# Minibinder interface on TagO

This page followed one minibinder of 67 residues against TagO, a type VI secretion system-associated protein from Pelagibacterium. The target sequence shown may be a single domain of it.

Target, TagO: MANRWLAGLAVLGGLFGPMGPAAMAQAPSAERCAAIGPATERLQCYDSIFRSGVFTGGGAEGEAHGLWTSGVEISQIEGTELPFATLQSEQLIPSLQGGRAPARLTLLCVDGETVLQFGFAGSAMGTPTSNSAPLTLQYDRQPPRSQSVAISPDRQAIGFFDTGEARPVIDQLLETDRLYVRATPQSQRSVTVSFLMEGMAAALGPVREACGW

Binder, starting design: MIVTMELDDGTEKEVDLDKYNNDEYEIDAVYDEDTDEYLIMISSFDENGEDGELIGSGWVSAEEFEQ

Every complex and every outcome described here was computed by a structure prediction model, and no assay has tested any of them.

## The site

The target offered a face of β-strands bordered by loops. Its strands contributed Gln138, Arg178, Tyr180, Arg182 and Thr192, and its loops added Arg141, Pro143, Pro144, Arg189 and Ser190. The result was a basic surface with one large aromatic, Tyr180, and a small proline patch at the edge.

The starting binder was rich in acids. On its strand 3, Glu26 paired with target Arg189, Asp28 hydrogen-bonded to target Ser190 and Thr192, and Asp32 paired with target Arg178. On strand 4, Glu37 paired with target Arg141, while Leu39 packed against target Gln138 and Tyr180. Trp59, on strand 5, lay against target Arg141 and Tyr180.

Each variant below was built on the working design, meaning the best-ranked binder up to that point.

## Strand 3 and the loop at residue 51

The first variant combined aspartate 32 to asparagine with aspartate 51 to alanine. Asp32 had formed a salt bridge with target Arg178 and a hydrogen bond to Tyr180. Asp51, in a loop, had formed a salt bridge with target Arg182 and had hydrogen-bonded to and packed on Thr184.

Binding was predicted to be improved relative to the starting design, and the variant became the working design. Asn32 still hydrogen-bonded to target Arg178 and Tyr180, and Ala51 still packed on Thr184. Glu26 picked up a salt bridge with target Arg182. A likely reason is that the polar contacts of asparagine made up for much of the lost charge, but the two mutations were not separated.

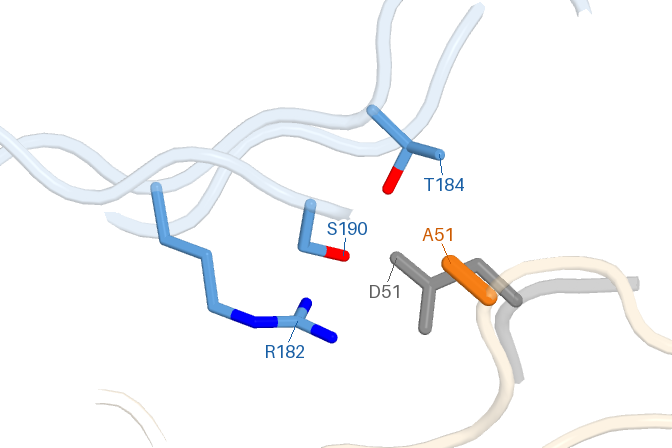
Aspartate 51 to alanine, with the old side chain in gray, the new one in orange and target residues Arg182, Thr184 and Ser190 in blue. In every panel, a dashed line is a polar contact in that particular model; the text goes by what most predictions agree on, which may be fewer bonds.

## Strand 4 and the loop at residue 54

The next variant carried leucine 7 to arginine and leucine 39 to glutamine. Leu7, on strand 1, sat at the fringe of the interface near target Pro143 and Pro144. Leu39 packed on target Gln138 and Tyr180.

Against the working design, this variant was predicted to bind far more weakly, and it was dropped. Arg7 stayed at the fringe. Gln39 gained a hydrogen bond to target Gln138 and kept its packing on Tyr180, but no longer packed on Gln138. The likely cost was a polar side chain in a spot that had held a greasy one, though Arg7 may have contributed.

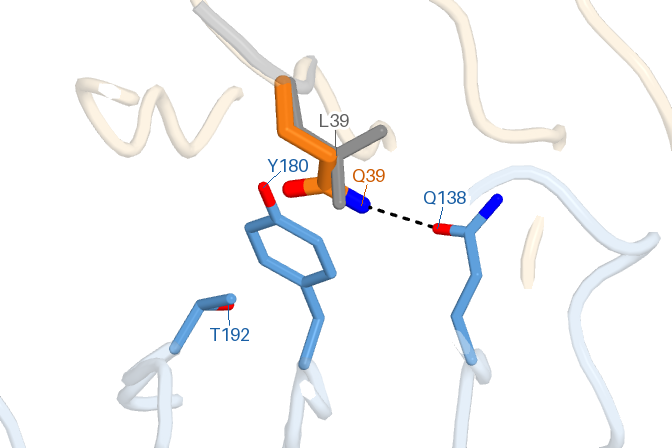
Leucine 39 to glutamine beside target residues Gln138, Tyr180 and Thr192.

Serine 43 to alanine and leucine 54 to aspartate came next. Ser43 had hydrogen-bonded to target Arg182, and Leu54, in a loop, had packed on target Pro144.

Compared with the working design, the pair was predicted to reduce affinity for the target by a large margin, so the working design stood. Ala43 kept only a marginal contact with target Arg182. Asp54 formed a salt bridge with that arginine and a hydrogen bond to Ser146, but the packing on Pro144 was gone. The new polar contacts do not explain the drop; lost hydrophobic packing may, along with the missing serine hydroxyl.

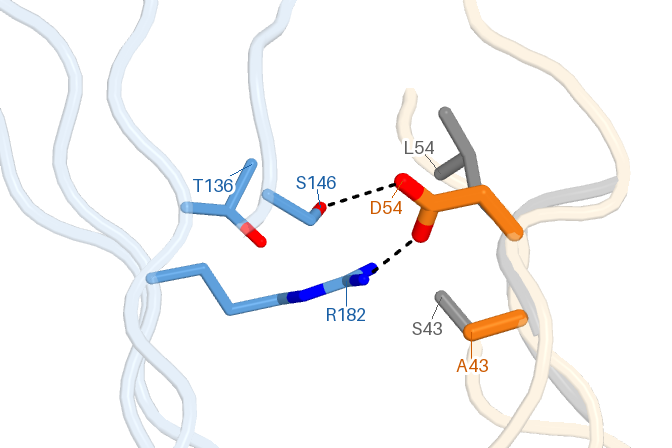
Serine 43 to alanine and leucine 54 to aspartate, with the old binder laid onto the new pose near target residues Thr136, Ser146 and Arg182.

Residue 54 was then changed differently, leucine 54 to phenylalanine, together with phenylalanine 45 to leucine. Phe45, also in a loop, had made no lasting contact with the target.

Carrying both mutations, the binder was predicted to bind better than the working design, and it took over that role. Phe54 packed on target Thr136, Pro144 and Arg182, a wider footprint than leucine's, and Leu45 packed on Arg189. Glu26 regained packing on Arg189. The larger aromatic surface at 54 probably helped, but the share owed to Leu45 is unknown.

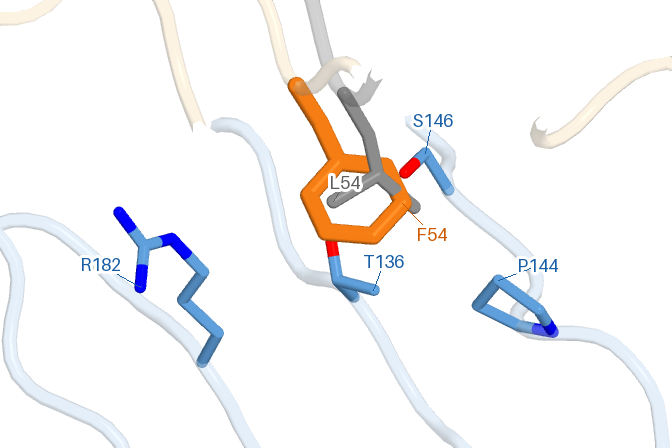
Leucine 54 to phenylalanine among target residues Thr136, Pro144, Ser146 and Arg182.

## Strand 5 and the loop at residue 51

Two strand 5 residues changed together: serine 57 to proline and tryptophan 59 to tyrosine. Ser57 had hydrogen-bonded to target Gln138, and Trp59 had packed on target Arg141 and Tyr180.

Predicted binding was much weakened relative to the working design, which was kept. The model found no placement of this variant that it could trust, so there were no new contacts to read. Proline fits poorly inside a β-strand because it lacks a backbone N-H, which may be part of the reason. The smaller ring at 59 may be another.

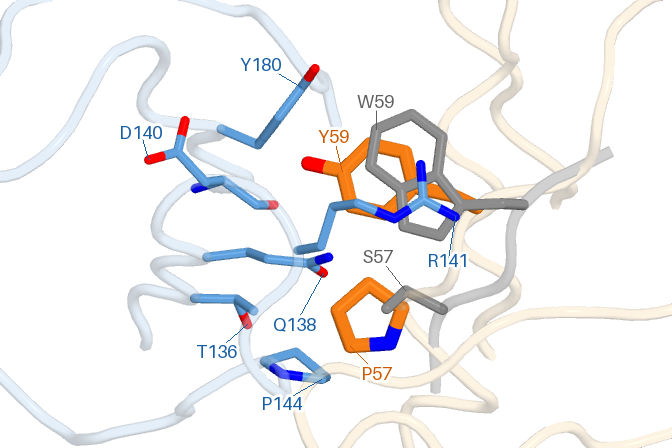
Serine 57 to proline and tryptophan 59 to tyrosine, laid onto the earlier design's pose beside target residues Thr136, Gln138, Asp140, Arg141, Pro144 and Tyr180.

Isoleucine 42 to valine and alanine 51 to tyrosine followed. Ile42, on strand 4, had only grazed target Arg182, and Ala51 packed on target Thr184.

This variant was predicted to bind much more weakly than the working design and was not carried forward. Tyr51 packed on target Pro134 and Thr184, but Glu26 lost its salt bridge with Arg182 and its hydrogen bond to the Ser190 side chain. The bulk of tyrosine may have disturbed the fit nearby. Val42, a slight trim at a position with little contact, seems the less likely cause.

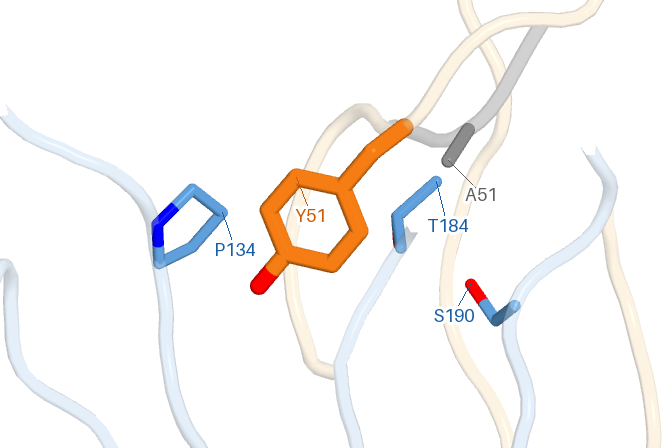
Alanine 51 to tyrosine near target residues Pro134, Thr184 and Ser190.

## Strand 3, the loop at residue 54 and strand 5

Strand 3 then received two aromatics: glutamate 26 to tryptophan and aspartate 28 to phenylalanine. Glu26 had salt bridges with target Arg182 and Arg189 and hydrogen bonds to Ser190. Asp28 had a salt bridge with target Arg182 and hydrogen bonds to Thr192.

The pair was predicted to cost a great deal of affinity compared with the working design, which remained in place. Again no reliable pose emerged. Neither aromatic side chain can form a salt bridge with an arginine, and that loss of two acids is the plausible reason.

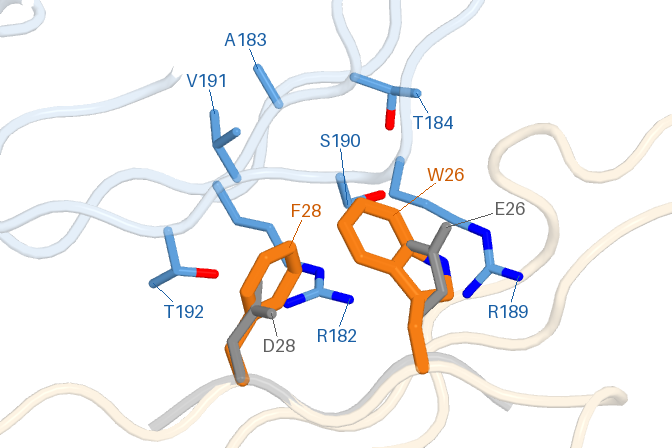
Glutamate 26 to tryptophan and aspartate 28 to phenylalanine, laid onto the earlier design's pose near target residues Arg182, Ala183, Thr184, Arg189, Ser190, Val191 and Thr192.

Next came phenylalanine 54 to histidine with serine 57 to leucine. Phe54 had packed on target Thr136, Pro144 and Arg182, and Ser57 had hydrogen-bonded to target Gln138.

With these mutations the binder was predicted to bind far worse than the working design, and they were discarded. The whole pose moved. His54 ended up against target Arg178, Leu57 lay at the margin near Gln91, and Glu26 lost its salt bridge with Arg182. Histidine is smaller and more polar than phenylalanine, and leucine cannot replace serine's hydrogen bond; either could have loosened the old arrangement.

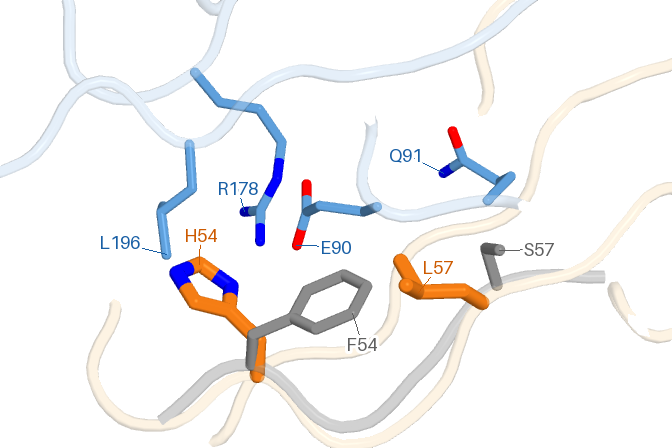
Phenylalanine 54 to histidine and serine 57 to leucine, with the old binder laid onto the new pose near target residues Glu90, Gln91, Arg178 and Leu196.

A milder strand 3 pair was glutamate 26 to glutamine and valine 30 to phenylalanine. Glu26 held the contacts described above, while Val30 packed on target Tyr180 and Thr192.

Predicted binding was about unchanged relative to the working design, so the mutations were not adopted. Gln26 kept a hydrogen bond to the backbone of target Ser190 but lost both salt bridges. Phe30 extended its packing to Val193 and Ser194, and the pose shifted. Wider aromatic packing may have offset the lost charge.

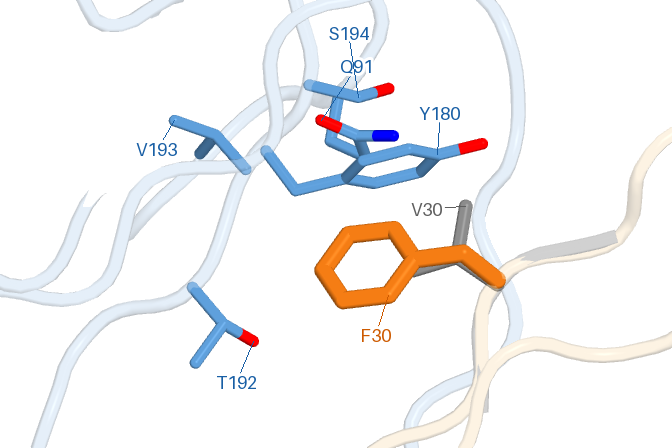
Valine 30 to phenylalanine, with the old binder laid onto the new pose beside target residues Gln91, Tyr180, Thr192, Val193 and Ser194.

Leucine 39 to glutamine returned, now alongside tryptophan 59 to tyrosine. In the working design both original residues packed on target Tyr180, with Leu39 also touching Gln138 and Trp59 touching Arg141.

This variant was predicted to bind far more weakly than the working design, which was retained. No dependable pose was found. Both mutations reduced nonpolar surface facing Tyr180, a plausible common cause.

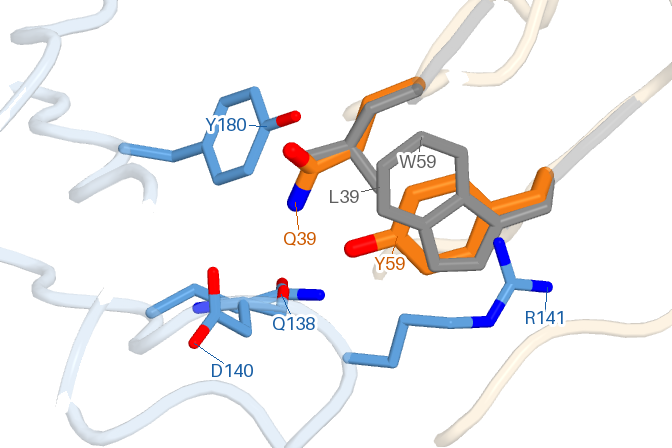
Leucine 39 to glutamine and tryptophan 59 to tyrosine, laid onto the earlier design's pose around target residues Gln138, Asp140, Arg141 and Tyr180.

## The first loop, strand 1 and strand 4

Aspartate 8 to glutamate was paired with glutamate 37 to asparagine. Asp8, in the first loop, lay at the margin near target Pro144 and Ser146. Glu37 formed a salt bridge with target Arg141.

Compared with the working design, the two were predicted to reduce affinity strongly, and they went no further. Glu8 actually gained packing on target Ser146 and hydrogen bonds to it, whereas Asn37 was left with little contact to Arg141. The lost charge pair is therefore the likelier problem, though the mutations were never tested apart.

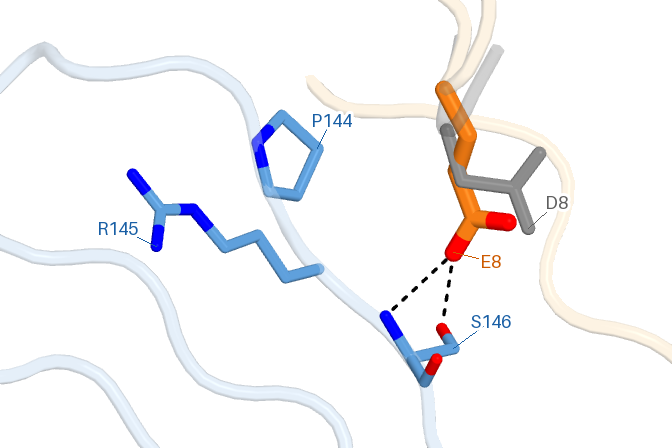
Aspartate 8 to glutamate near target residues Pro144, Arg145 and Ser146.

Glutamate 6 to phenylalanine and leucine 39 to tyrosine were tried together. Glu6, on strand 1, packed on target Pro143, and Leu39 packed on Gln138 and Tyr180.

The variant was predicted to bind about as well as the working design, which stayed as it was. Phe6 packed on target Arg141, Gln142, Pro143 and Pro144. Tyr39 kept the leucine's packing, added Thr192 and hydrogen-bonded to Gln138. Against that, Glu26 and Asp28 lost their salt bridges with Arg182, which may have cancelled the gains.

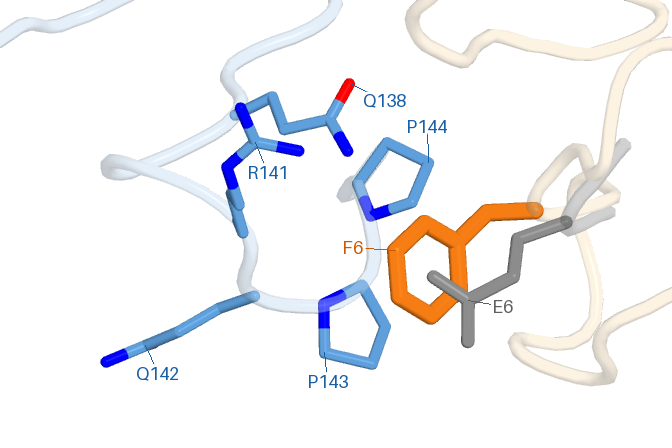
Glutamate 6 to phenylalanine against target residues Gln138, Arg141, Gln142, Pro143 and Pro144.

Leucine 39 to alanine and tryptophan 59 to leucine changed the same Tyr180-facing pair again, from the same starting contacts.

Carrying them, the binder was predicted to bind far worse than the working design, and they were rejected. The model offered no pose worth interpreting. Both replacements were smaller, so lost packing on target Tyr180 is the simplest inference.

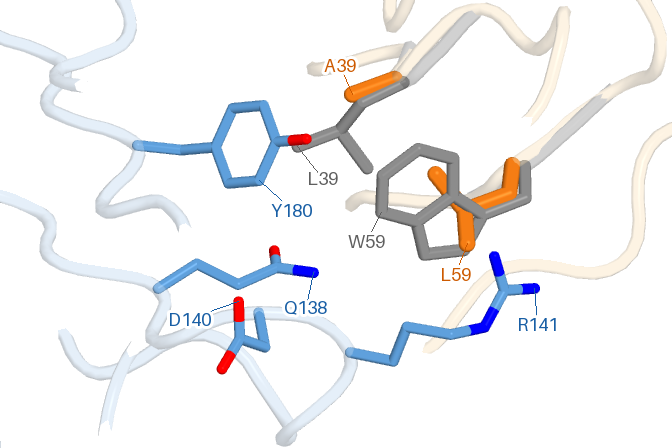
Leucine 39 to alanine and tryptophan 59 to leucine, laid onto the earlier design's pose around target residues Gln138, Asp140, Arg141 and Tyr180.

## The strand 3 edge and the proline patch

Glutamate 26 to proline and aspartate 28 to glutamine altered the two strand 3 acids that met target Arg182, Ser190 and Thr192.

Predicted binding was severely weakened relative to the working design, which was kept. Pro26 made no lasting contact. Gln28 still hydrogen-bonded to the backbone of target Thr192 and packed on Val191, but its salt bridge with Arg182 was gone. Loss of both charges probably mattered, and proline may also have disturbed the strand.

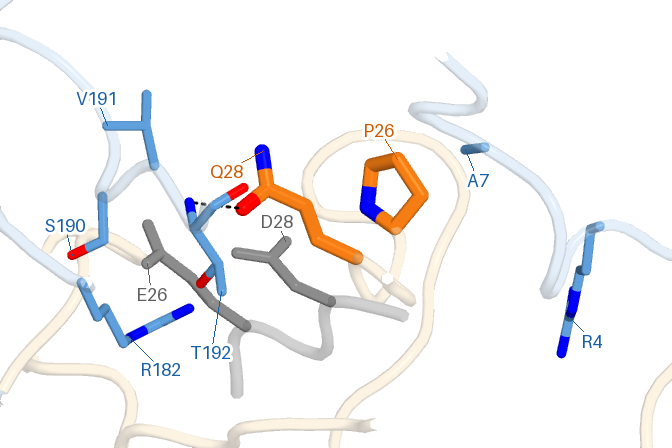
Glutamate 26 to proline and aspartate 28 to glutamine, with the old binder laid onto the new pose near target residues Arg4, Ala7, Arg182, Ser190, Val191 and Thr192.

Glutamate 6 to phenylalanine then reappeared with glycine 49 to aspartate. Glu6 packed on target Pro143, and Gly49, in a loop, was only just within reach of target Arg189.

This variant was predicted to bind tighter than the working design and replaced it. Phe6 packed on target Pro143 and Pro144, and Asp49 formed a salt bridge with Arg189. Glu26 gave up its salt bridges with Arg182 and Arg189, and Asp28 its own with Arg182. Aromatic packing on the prolines and the new charge pair plausibly outweighed those losses, but their shares are unresolved.

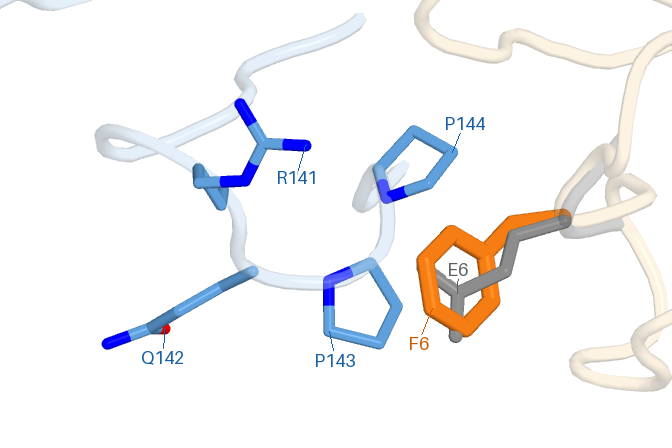
Glutamate 6 to phenylalanine beside target residues Arg141, Gln142, Pro143 and Pro144.

## The final design

The last working design was the best overall, and was predicted to bind far better than the starting binder. It carried Phe6, Asn32, Leu45, Asp49, Ala51 and Phe54.

Binder, final design: MIVTMFLDDGTEKEVDLDKYNNDEYEIDAVYNEDTDEYLIMISSLDENDEAGEFIGSGWVSAEEFEQ

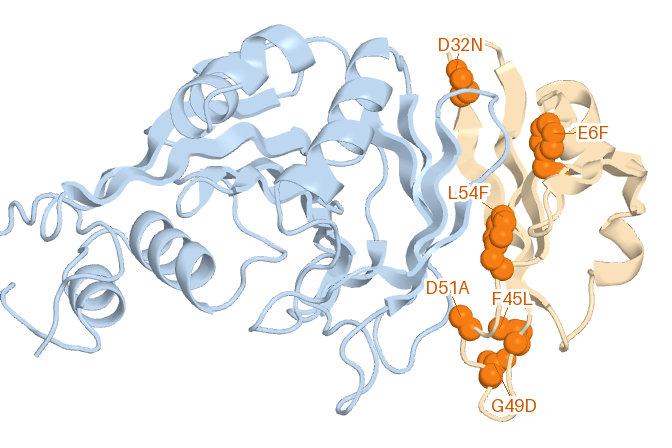
The whole final complex, with the target in pale blue, the binder in pale orange and the side chains that differ from the start as orange spheres.

## What this target wants from a binder

The predictions favor a nonpolar center ringed by acids. At the center, binder positions 39 and 59 face target Tyr180. Position 39 appears to need a sizeable side chain with nonpolar surface: leucine served, tyrosine held level in company, and variants with glutamine or alanine fell sharply. Tryptophan is the safe choice at 59, since every variant with tyrosine or leucine there lost badly, always alongside another mutation.

The proline patch favors aromatics. Phe54 and Phe6 both arrived in improved variants, while aspartate and histidine at 54 came with large losses. Ser57, which reaches target Gln138, is best left alone; proline and leucine both failed there, each with a partner change.

Around the center, acids suit the target's arginines. Glu37 for Arg141 and Asp49 for Arg189 are the clearest cases, though neither was isolated. Glu26 and Asp28 are best kept for Ser190 and Thr192, even without salt bridges. Glutamine at 26 was tolerated beside Phe30, but tryptophan or proline there, paired with changes at 28, was not. Not every acid is needed: asparagine at 32 and alanine at 51 were accepted together.

What to avoid, then, is proline within the contacting strands, polar or shrunken side chains facing Tyr180, and bulk at position 51, where the variant with tyrosine fared much worse.